# Reshaping an antibody Fv against the ribonuclease VapC

The target is VapC from Planctomycetota, a ribonuclease of a family known from bacterial toxin–antitoxin systems.

Target sequence: MAGMLLDTNHLSAAINPVSRLRERLYQARRSGIRLGTCVPVLCELEAGIQSSKREASYRQQLKHLFKHVRLWPLDPEVARAYGGVWLDLKKKGRVLSQVDLMLAALAKLKNLTILTNDKDFAALPDIRTENWLS

Starting Fv: VH: EVQLLESGPGLVKPSQTLSLTCTVSGGSSSFYRYFWSWIRQHPGKGLEWIGYIFFGESTIYNPSLKSRVAMSVDTSKNQFSLTLSSVTAADTAVYYCARSRQFKEYLDIWGQGTLVTVSS VL: DIQMTQSPSSLSASVGDRVTIACRASQSIDIFLNWYQQKPGKAPKLLIYAATDLHSGVPSRFSGSGSGTDFTLTISSVRPEDFATYFCQQSNSYPWTFGQGTKVDIK

In silico complex, binder last:
């Protein structure tokens, strides 16, 4: 069973009423694709939605979304994987945000695909990515 | 700190395609968290919102222009672009690019604007 | 489309005057109204969002009020640098639409 991790942009699009990603996620779930994200990604989203005048609407959408999107915590194993990914990027002179690095570490450890439109993930060729916002 | 700058031809002939690029400086990698708008201001008239692109791929266009407009993002160049096809003299305007944050419904940073004249 | 109508279209004021600009929406836009200032030859600049909230760095002499269909921008004591055109804009519904503008000239 294929597993996909939503990055912050995909999670944001999933609760945005004007985004078509919601239909695509529904179809993927019907096809047996498992969807998830991680706590650090949710932290970024929480900062965004709590500052919005439409917070109540976004919170209701988020509550609904997590009925079928797994929320991964980070544990010491992911932290160790994070160290490896960080050093690999440092050697290459490449940059990802700390949240994206945590997501990459989780994906590598659990052999999951990241849903992202950030091309900087190309610096990590052993981590699979797909762009569902295209 | 973050600055937006429009670039493109100042003169376009009728029936051709108008192409504009907005270059973002003073910030990077944040393209994915912002909504990137194009707005135009006709001579002696008010402002018209053309549309925006968000998450780098998703668009909402003003229905009055939807059949003729396209927007795209090139994050490797810190740029986003507008094309408007089949232009007429009515498309003569100053074109602005502008930014809004996701979850915010206002345009907080604007470019300086570029005049595009459609004339034969 | 939601039509945004400003009044007056232009006005003249002396330094120190209180200036009030009205903006009316053709249907309810809740609180989702923004105000912009545009000086000649320059891009618009955000003053107020969500009807009443001052954008960072905007002087406190600017204030906004209203909800639903009727909104007001007030300049409590006009200064020479407030000579500009002011636009309201609704962000409740697509397409986002602007008022036609109010030009404020200094006597």
């Amino acid at each position: 069973m294929a597993g996909m991790l939503l990055d912050t942009n995909h999670l944001s699009a999933a609760i945005n009423p004007v985004s078509r990603l919601r239909e695509r996620l529904y179809q993927a779930r019907r096809s047996g694709i498992r969807l998830g994200t991680c706590v650090p990604v949710l932290c970024e989203l929480e900062a965004g939605i709590q500052s919005s005048k439409r917070e109540a609407s976004y919170r209701q959408q988020l509550k609904h979304l997590f009925k079928h999107v797994r929320l991964w915590p980070l544990d010491p194993e992911v932290a160790r994987a994070y160290g490896g990914v960080w050093l690999d990027l440092k050697k290459k002179g490449r940059v990802l945000s700390q949240v994206d690095l945590m997501l990459a570490a989780l994906a590598k450890l659990k052999n999951l695909t990241i849903l992202t439109n950030d091309k900087d993930f190309a610096a990590l060729p052993d981590i699979r990515t797909e762009n569902w916002l295209s | 700190e973050v600055q937006l700058l429009e670039s493109g031809p100042g003169l376009v002939k009728p029936s051709q395609t108008l192409s504009l690029t907005c270059t973002v400086s003073g910030g990077s990698s944040s393209f994915y968290r912002y909504f990137w708008s194009w707005i135009r201001q006709h001579p002696g008239k008010g402002l018209e919102w053309i549309g925006y692109i968000f998450f780098g791929e998703s668009t909402i266009y003003n229905p009055s222009l939807k059949s003729r407009v396209a927007m795209s993002v090139d994050t490797s160049k810190n740029q986003f672009s507008l094309t408007l096809s089949s232009v007429t003299a009515a498309d003569t305007a100053v074109y602005y690019c502008a930014r809004s944050r996701q979850f915010k419904e206002y345009l907080d940073i604007w470019g300086q604007g570029t005049l595009v004249t459609v004339s034969s | 489309d939601i039509q945004m109508t400003q009044s007056p279209s232009s006005l003249s004021a002396s330094v120190g005057d209180r200036v009030t600009i009205a903006c009316r929406a053709s249907q309810s836009i809740d609180i989702f109204l923004n105000w912009y200032q545009q000086k000649p030859g320059k891009a618009p600049k955000l003053l107020i969002y969500a009807a009443t909230d001052l954008h960072s760095g905007v002087p406190s002499r600017f204030s906004g009020s209203g909800s639903g269909t009727d909104f007001t921008l007030t300049i409590s004591s006009v200064r020479p640098e407030d000579f500009a055109t002011y636009f309201c804009q609704q962000s409740n519904s697509y397409p986002w639409t602007f008022g036609q503008g109010t030009k404020v000239d200094i006597k």

The site spans a helix-and-loop stretch from T8 to L21, another from E44 to Y58, the loop residue N117, and the C-terminal L133 and S134. Binder residues carry VH or VL and are numbered sequentially along each chain; unprefixed residues belong to VapC. Every structure and outcome here is computed, not measured in an assay.

At the start, CDR-H2 lies across the first stretch and the C-terminus, VH F103 sits among I15, L45, G48, I49 and Y58, and VL meets K53 and R54.

## CDR-H2 and its neighbours

When VH E57V is introduced into the starting design, predicted binding declines sharply. The glutamate lay against L133 and S134, and the mutant cannot be placed on VapC with confidence. A branched, nonpolar side chain may suit this partly polar edge poorly.

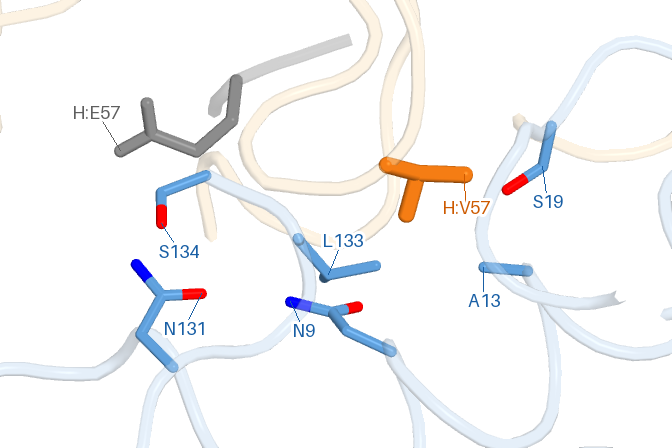
VH E57V laid onto the starting pose near S19, L133 and S134, with the old side chain gray, the new one orange and target residues blue. Dashes in these pictures mark polar contacts in a single prediction; only those that persist from model to model count as bonds in the text.

With VH F55Y and VL N92S, predicted affinity seems about the same as at the start. Tyrosine keeps phenylalanine's contacts with N9, S12, A13 and L133 and its backbone hydrogen bond to N117, so the hydroxyl apparently adds little. VL 92 only grazes R54 either way. Neither change is kept.

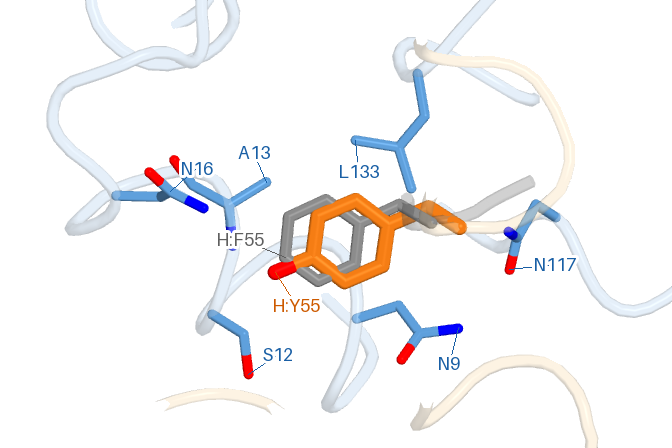
VH F55Y beside N9, S12, A13, N117 and L133.

The VH R33K and F54L mutant shows essentially unchanged binding in the model. Lysine gives up arginine's salt bridge to E44, and leucine leaves V18 and just brushes N16. That suggests neither original contact is essential, but the starting design stays.

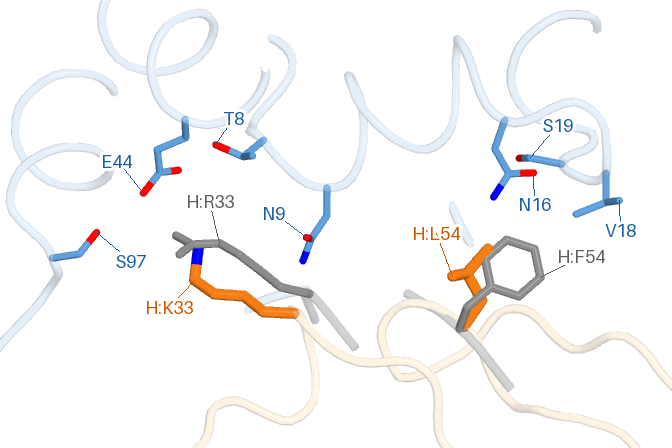
VH R33K and F54L with N9, N16, V18 and E44.

VH F55Q makes the Fv a better predicted binder and gives the best design so far. Glutamine retains only the L133 contact, and VH Y32 and VL Y94 lose contacts too. However, VH F54 now reaches A13, and VH Q102 hydrogen-bonds to N16. Removing the ring probably lets the neighbouring loops settle against this stretch.

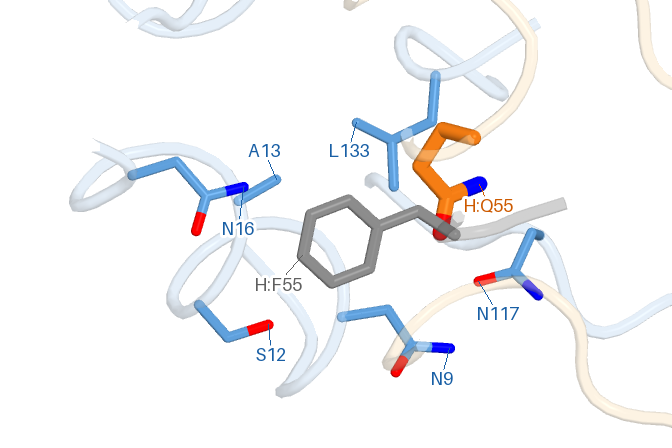
VH F55Q among N9, S12, A13, N16 and L133.

When VH F54Y, E57D and S58G go into that design, predicted binding improves, and all three are carried forward. VH Y54 rests on A13 and N16 as phenylalanine did, while VH 58 stays peripheral. The aspartate trades glutamate's salt bridge with R20 for hydrogen bonds to S19 and the backbone of R20 and L21. A short carboxylate is well suited to capping backbone amides at the start of a helix, though the credit cannot be divided among these changes.

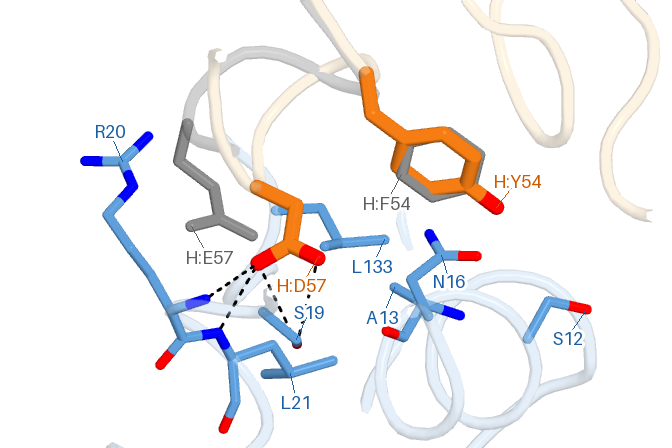
VH E57D and F54Y against A13, N16, S19, R20 and L21.

## The rim, from the C-terminus to R54

With VH Y32R, G56Y and E105D, predicted affinity appears lower than for the best design so far. VH R32 adds hydrogen bonds to N117 but loses L133, which VH Y56 now covers where glycine scarcely reached. VH D105 keeps the salt bridge to R54. The new bulk near the C-terminus may be the cost, but no change is isolated, and the set is dropped.

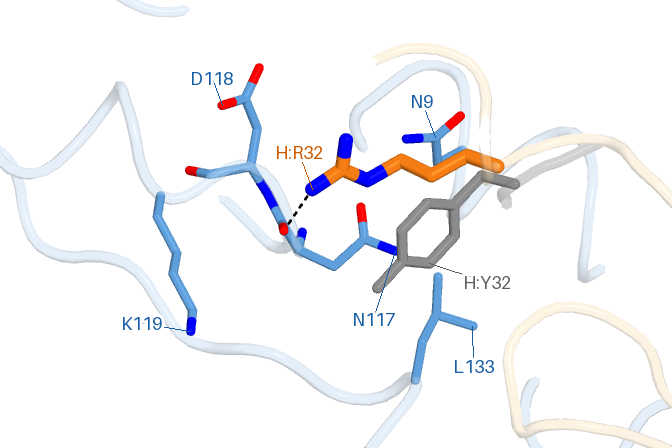
VH Y32R near N9, N117, D118 and L133.

The VH Q55L and E105D mutant shows improved binding in the model and becomes the best design so far. Leucine sits against L133, which glutamine was by now only skimming, and aspartate preserves the pairing with R54. Hydrophobic contact between the leucines is the likelier explanation, although the changes arrive together.

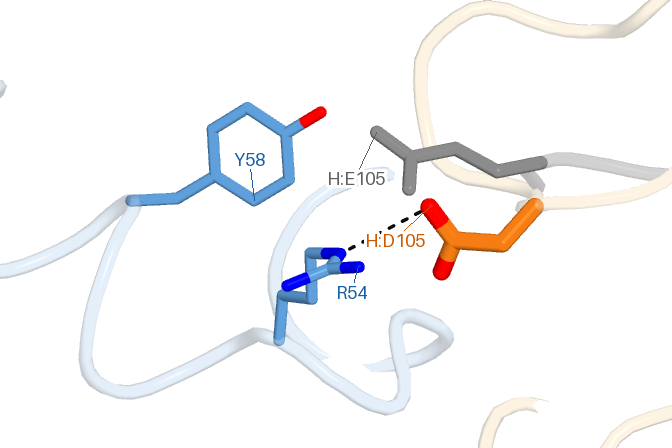
VH E105D with R54 and Y58.

## CDR-H3 and the surrounding loops

Together, VH S30N, G56S and Q102N make predicted binding far worse, leaving no reliable model of the complex. VH S30 had no steady contact, and VH G56 only skirted R20 and L133. VH Q102, by contrast, hydrogen-bonded to N16 and to the side chain and backbone of S12, which makes its shortening the main suspect.

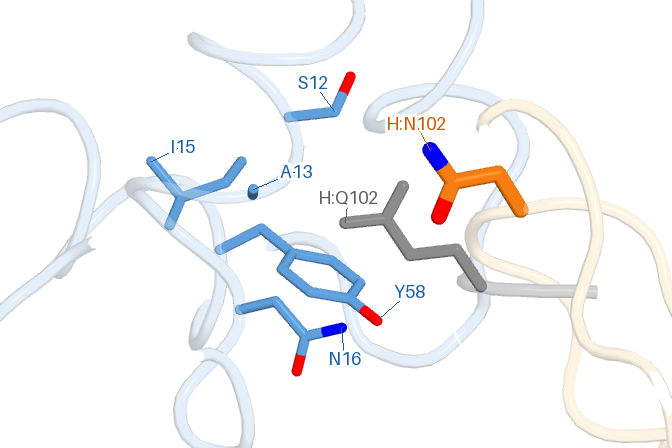
VH Q102N near S12, A13, I15 and N16.

When VH S30N is paired with VL D30S, predicted binding falls steeply against the best design so far. Neither position holds a steady contact before or after, and VH Y52 and Y54 even gain contacts with V18 and S19. The contacts do not explain this loss.

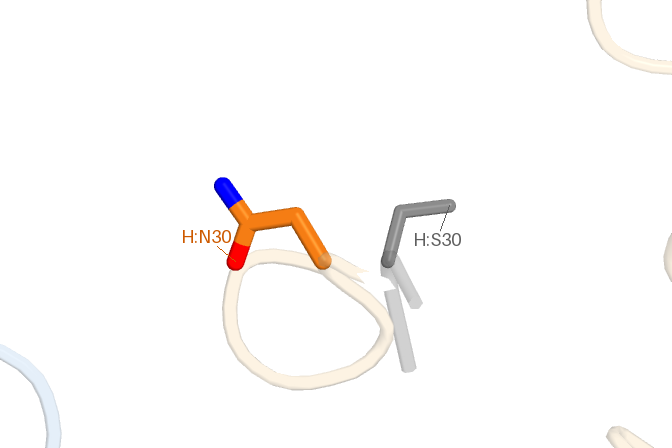
VH S30N, with no target residue close enough to be drawn.

With VH Q102N alone, predicted affinity is far lower, and the Fv has no dependable placement. Asparagine offers the same amide on a side chain one methylene shorter, so it probably cannot bridge S12 and N16 as glutamine does.

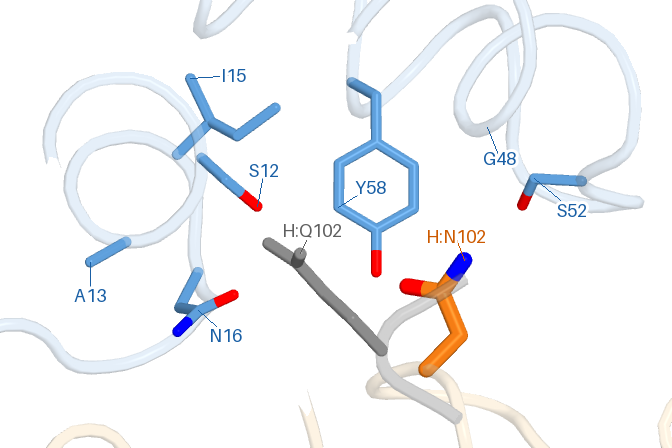
VH Q102N laid onto the earlier pose beside S12, I15 and N16.

The VH G56S, Q102N and K104Q mutant shows reduced binding in the model. VH N102 still hydrogen-bonds to N16 but lets go of S12, supporting the argument about reach, and VH D57 loses its bond to L21. VH Q104 keeps lysine's bond to the S51 backbone and adds the side chain, while VH S56 brushes L133 and S134. Either might soften the loss, but the mutant is set aside.

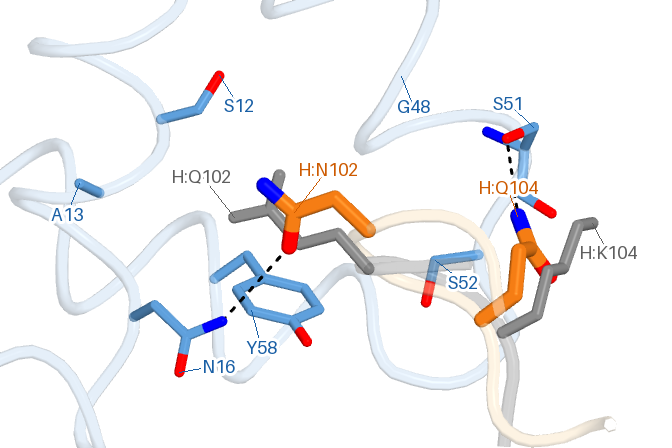
VH Q102N and K104Q with S12, N16, S51 and S52.

VH D57E, G58I and F103T make the Fv a much poorer predicted binder, with no trustworthy pose. They alter the aspartate bonded along S19 to L21, add bulk where glycine skimmed V18, and remove the ring lodged among I15, L45, G48, I49 and Y58. Glutamate served at VH 57 earlier, so I suspect the lost ring most, though it is not tested alone.

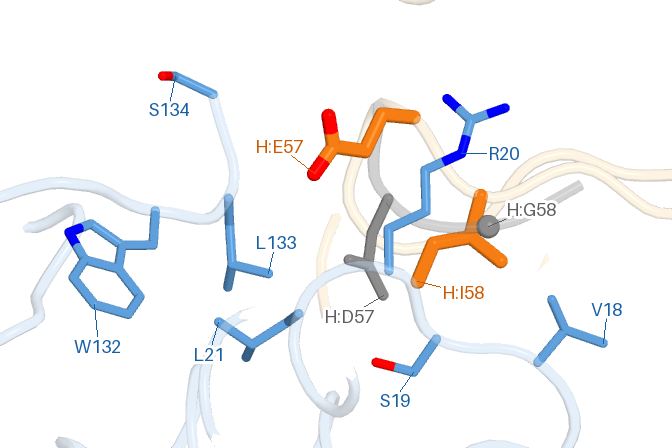
VH D57E and G58I laid onto the earlier pose near V18, S19, R20 and L21.

When VH Q102N is combined with VL S93N, predicted binding drops heavily, and the pose is again uncertain. VL S93 had no lasting contact, and replacing it does not appear to offset the loss of glutamine's reach to S12.

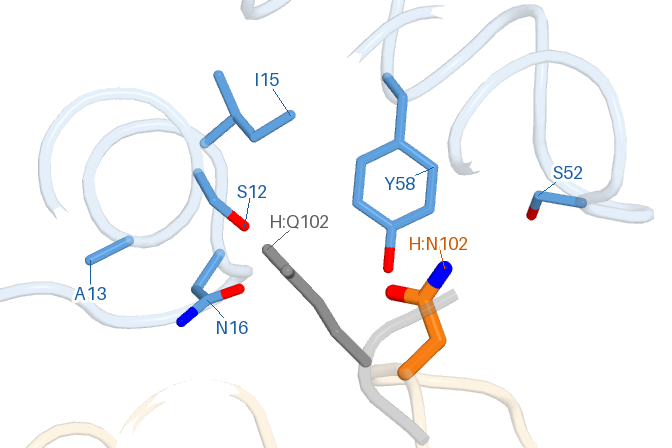
VH Q102N laid onto the earlier pose near S12, N16 and Y58.

## CDR-H1 and the C-terminal edge

With VH S29V and G56S, predicted affinity is higher than for the best design so far, and both are kept. VH 29 stays off the target, while VH S56 rests on S134 instead of skimming R20 and L133. CDR-H1 also shifts: the VH S30 backbone bonds to N117, and VH Y32 leaves N117 and picks up T8 and S12. The gain could come from either change. The earlier losses with VH G56S all included VH Q102N, so they say little against serine.

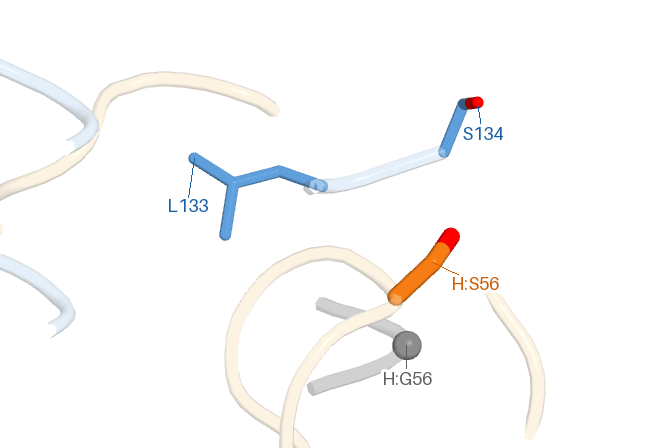
VH G56S beside L133 and S134.

## The whole interface

This mutant is the best overall, with a confidently modelled interface and far better predicted binding than the start. It carries VH S29V, F54Y, F55L, G56S, E57D, S58G and E105D, with VL unchanged.

Final Fv: VH: EVQLLESGPGLVKPSQTLSLTCTVSGGSVSFYRYFWSWIRQHPGKGLEWIGYIYLSDGTIYNPSLKSRVAMSVDTSKNQFSLTLSSVTAADTAVYYCARSRQFKDYLDIWGQGTLVTVSS VL: DIQMTQSPSSLSASVGDRVTIACRASQSIDIFLNWYQQKPGKAPKLLIYAATDLHSGVPSRFSGSGSGTDFTLTISSVRPEDFATYFCQQSNSYPWTFGQGTKVDIK

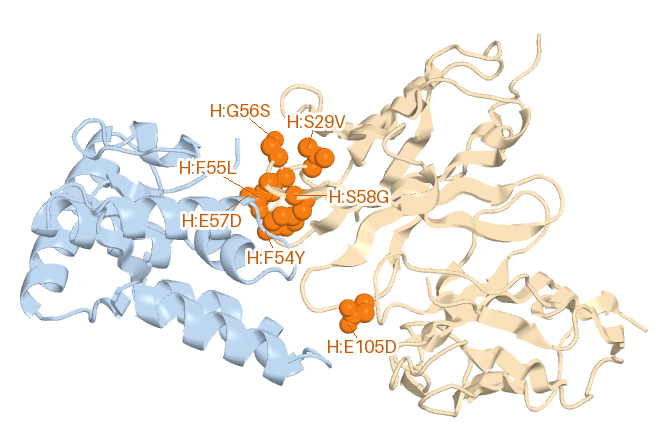
The final complex, with VapC pale blue, the Fv pale orange and side chains that differ from the start as orange spheres.

The predictions favor glutamine at VH 102 to span S12 and N16, and a carboxylate at VH 57, with aspartate fitting along S19 to L21. Near the C-terminus they favor a non-aromatic side chain such as leucine at VH 55 against L133, and a small one at VH 56. The best design also keeps an aromatic ring at VH 103 between I15 and Y58, and acids at VH 105 and VL 53 for R54 and K53, although these are never tested singly.

The predictions argue most clearly against asparagine at VH 102 and valine at VH 57. Bulk at VH 56 or 58, arginine at VH 32, threonine at VH 103 and asparagine at VH 30 also look risky, but each appears only alongside other changes.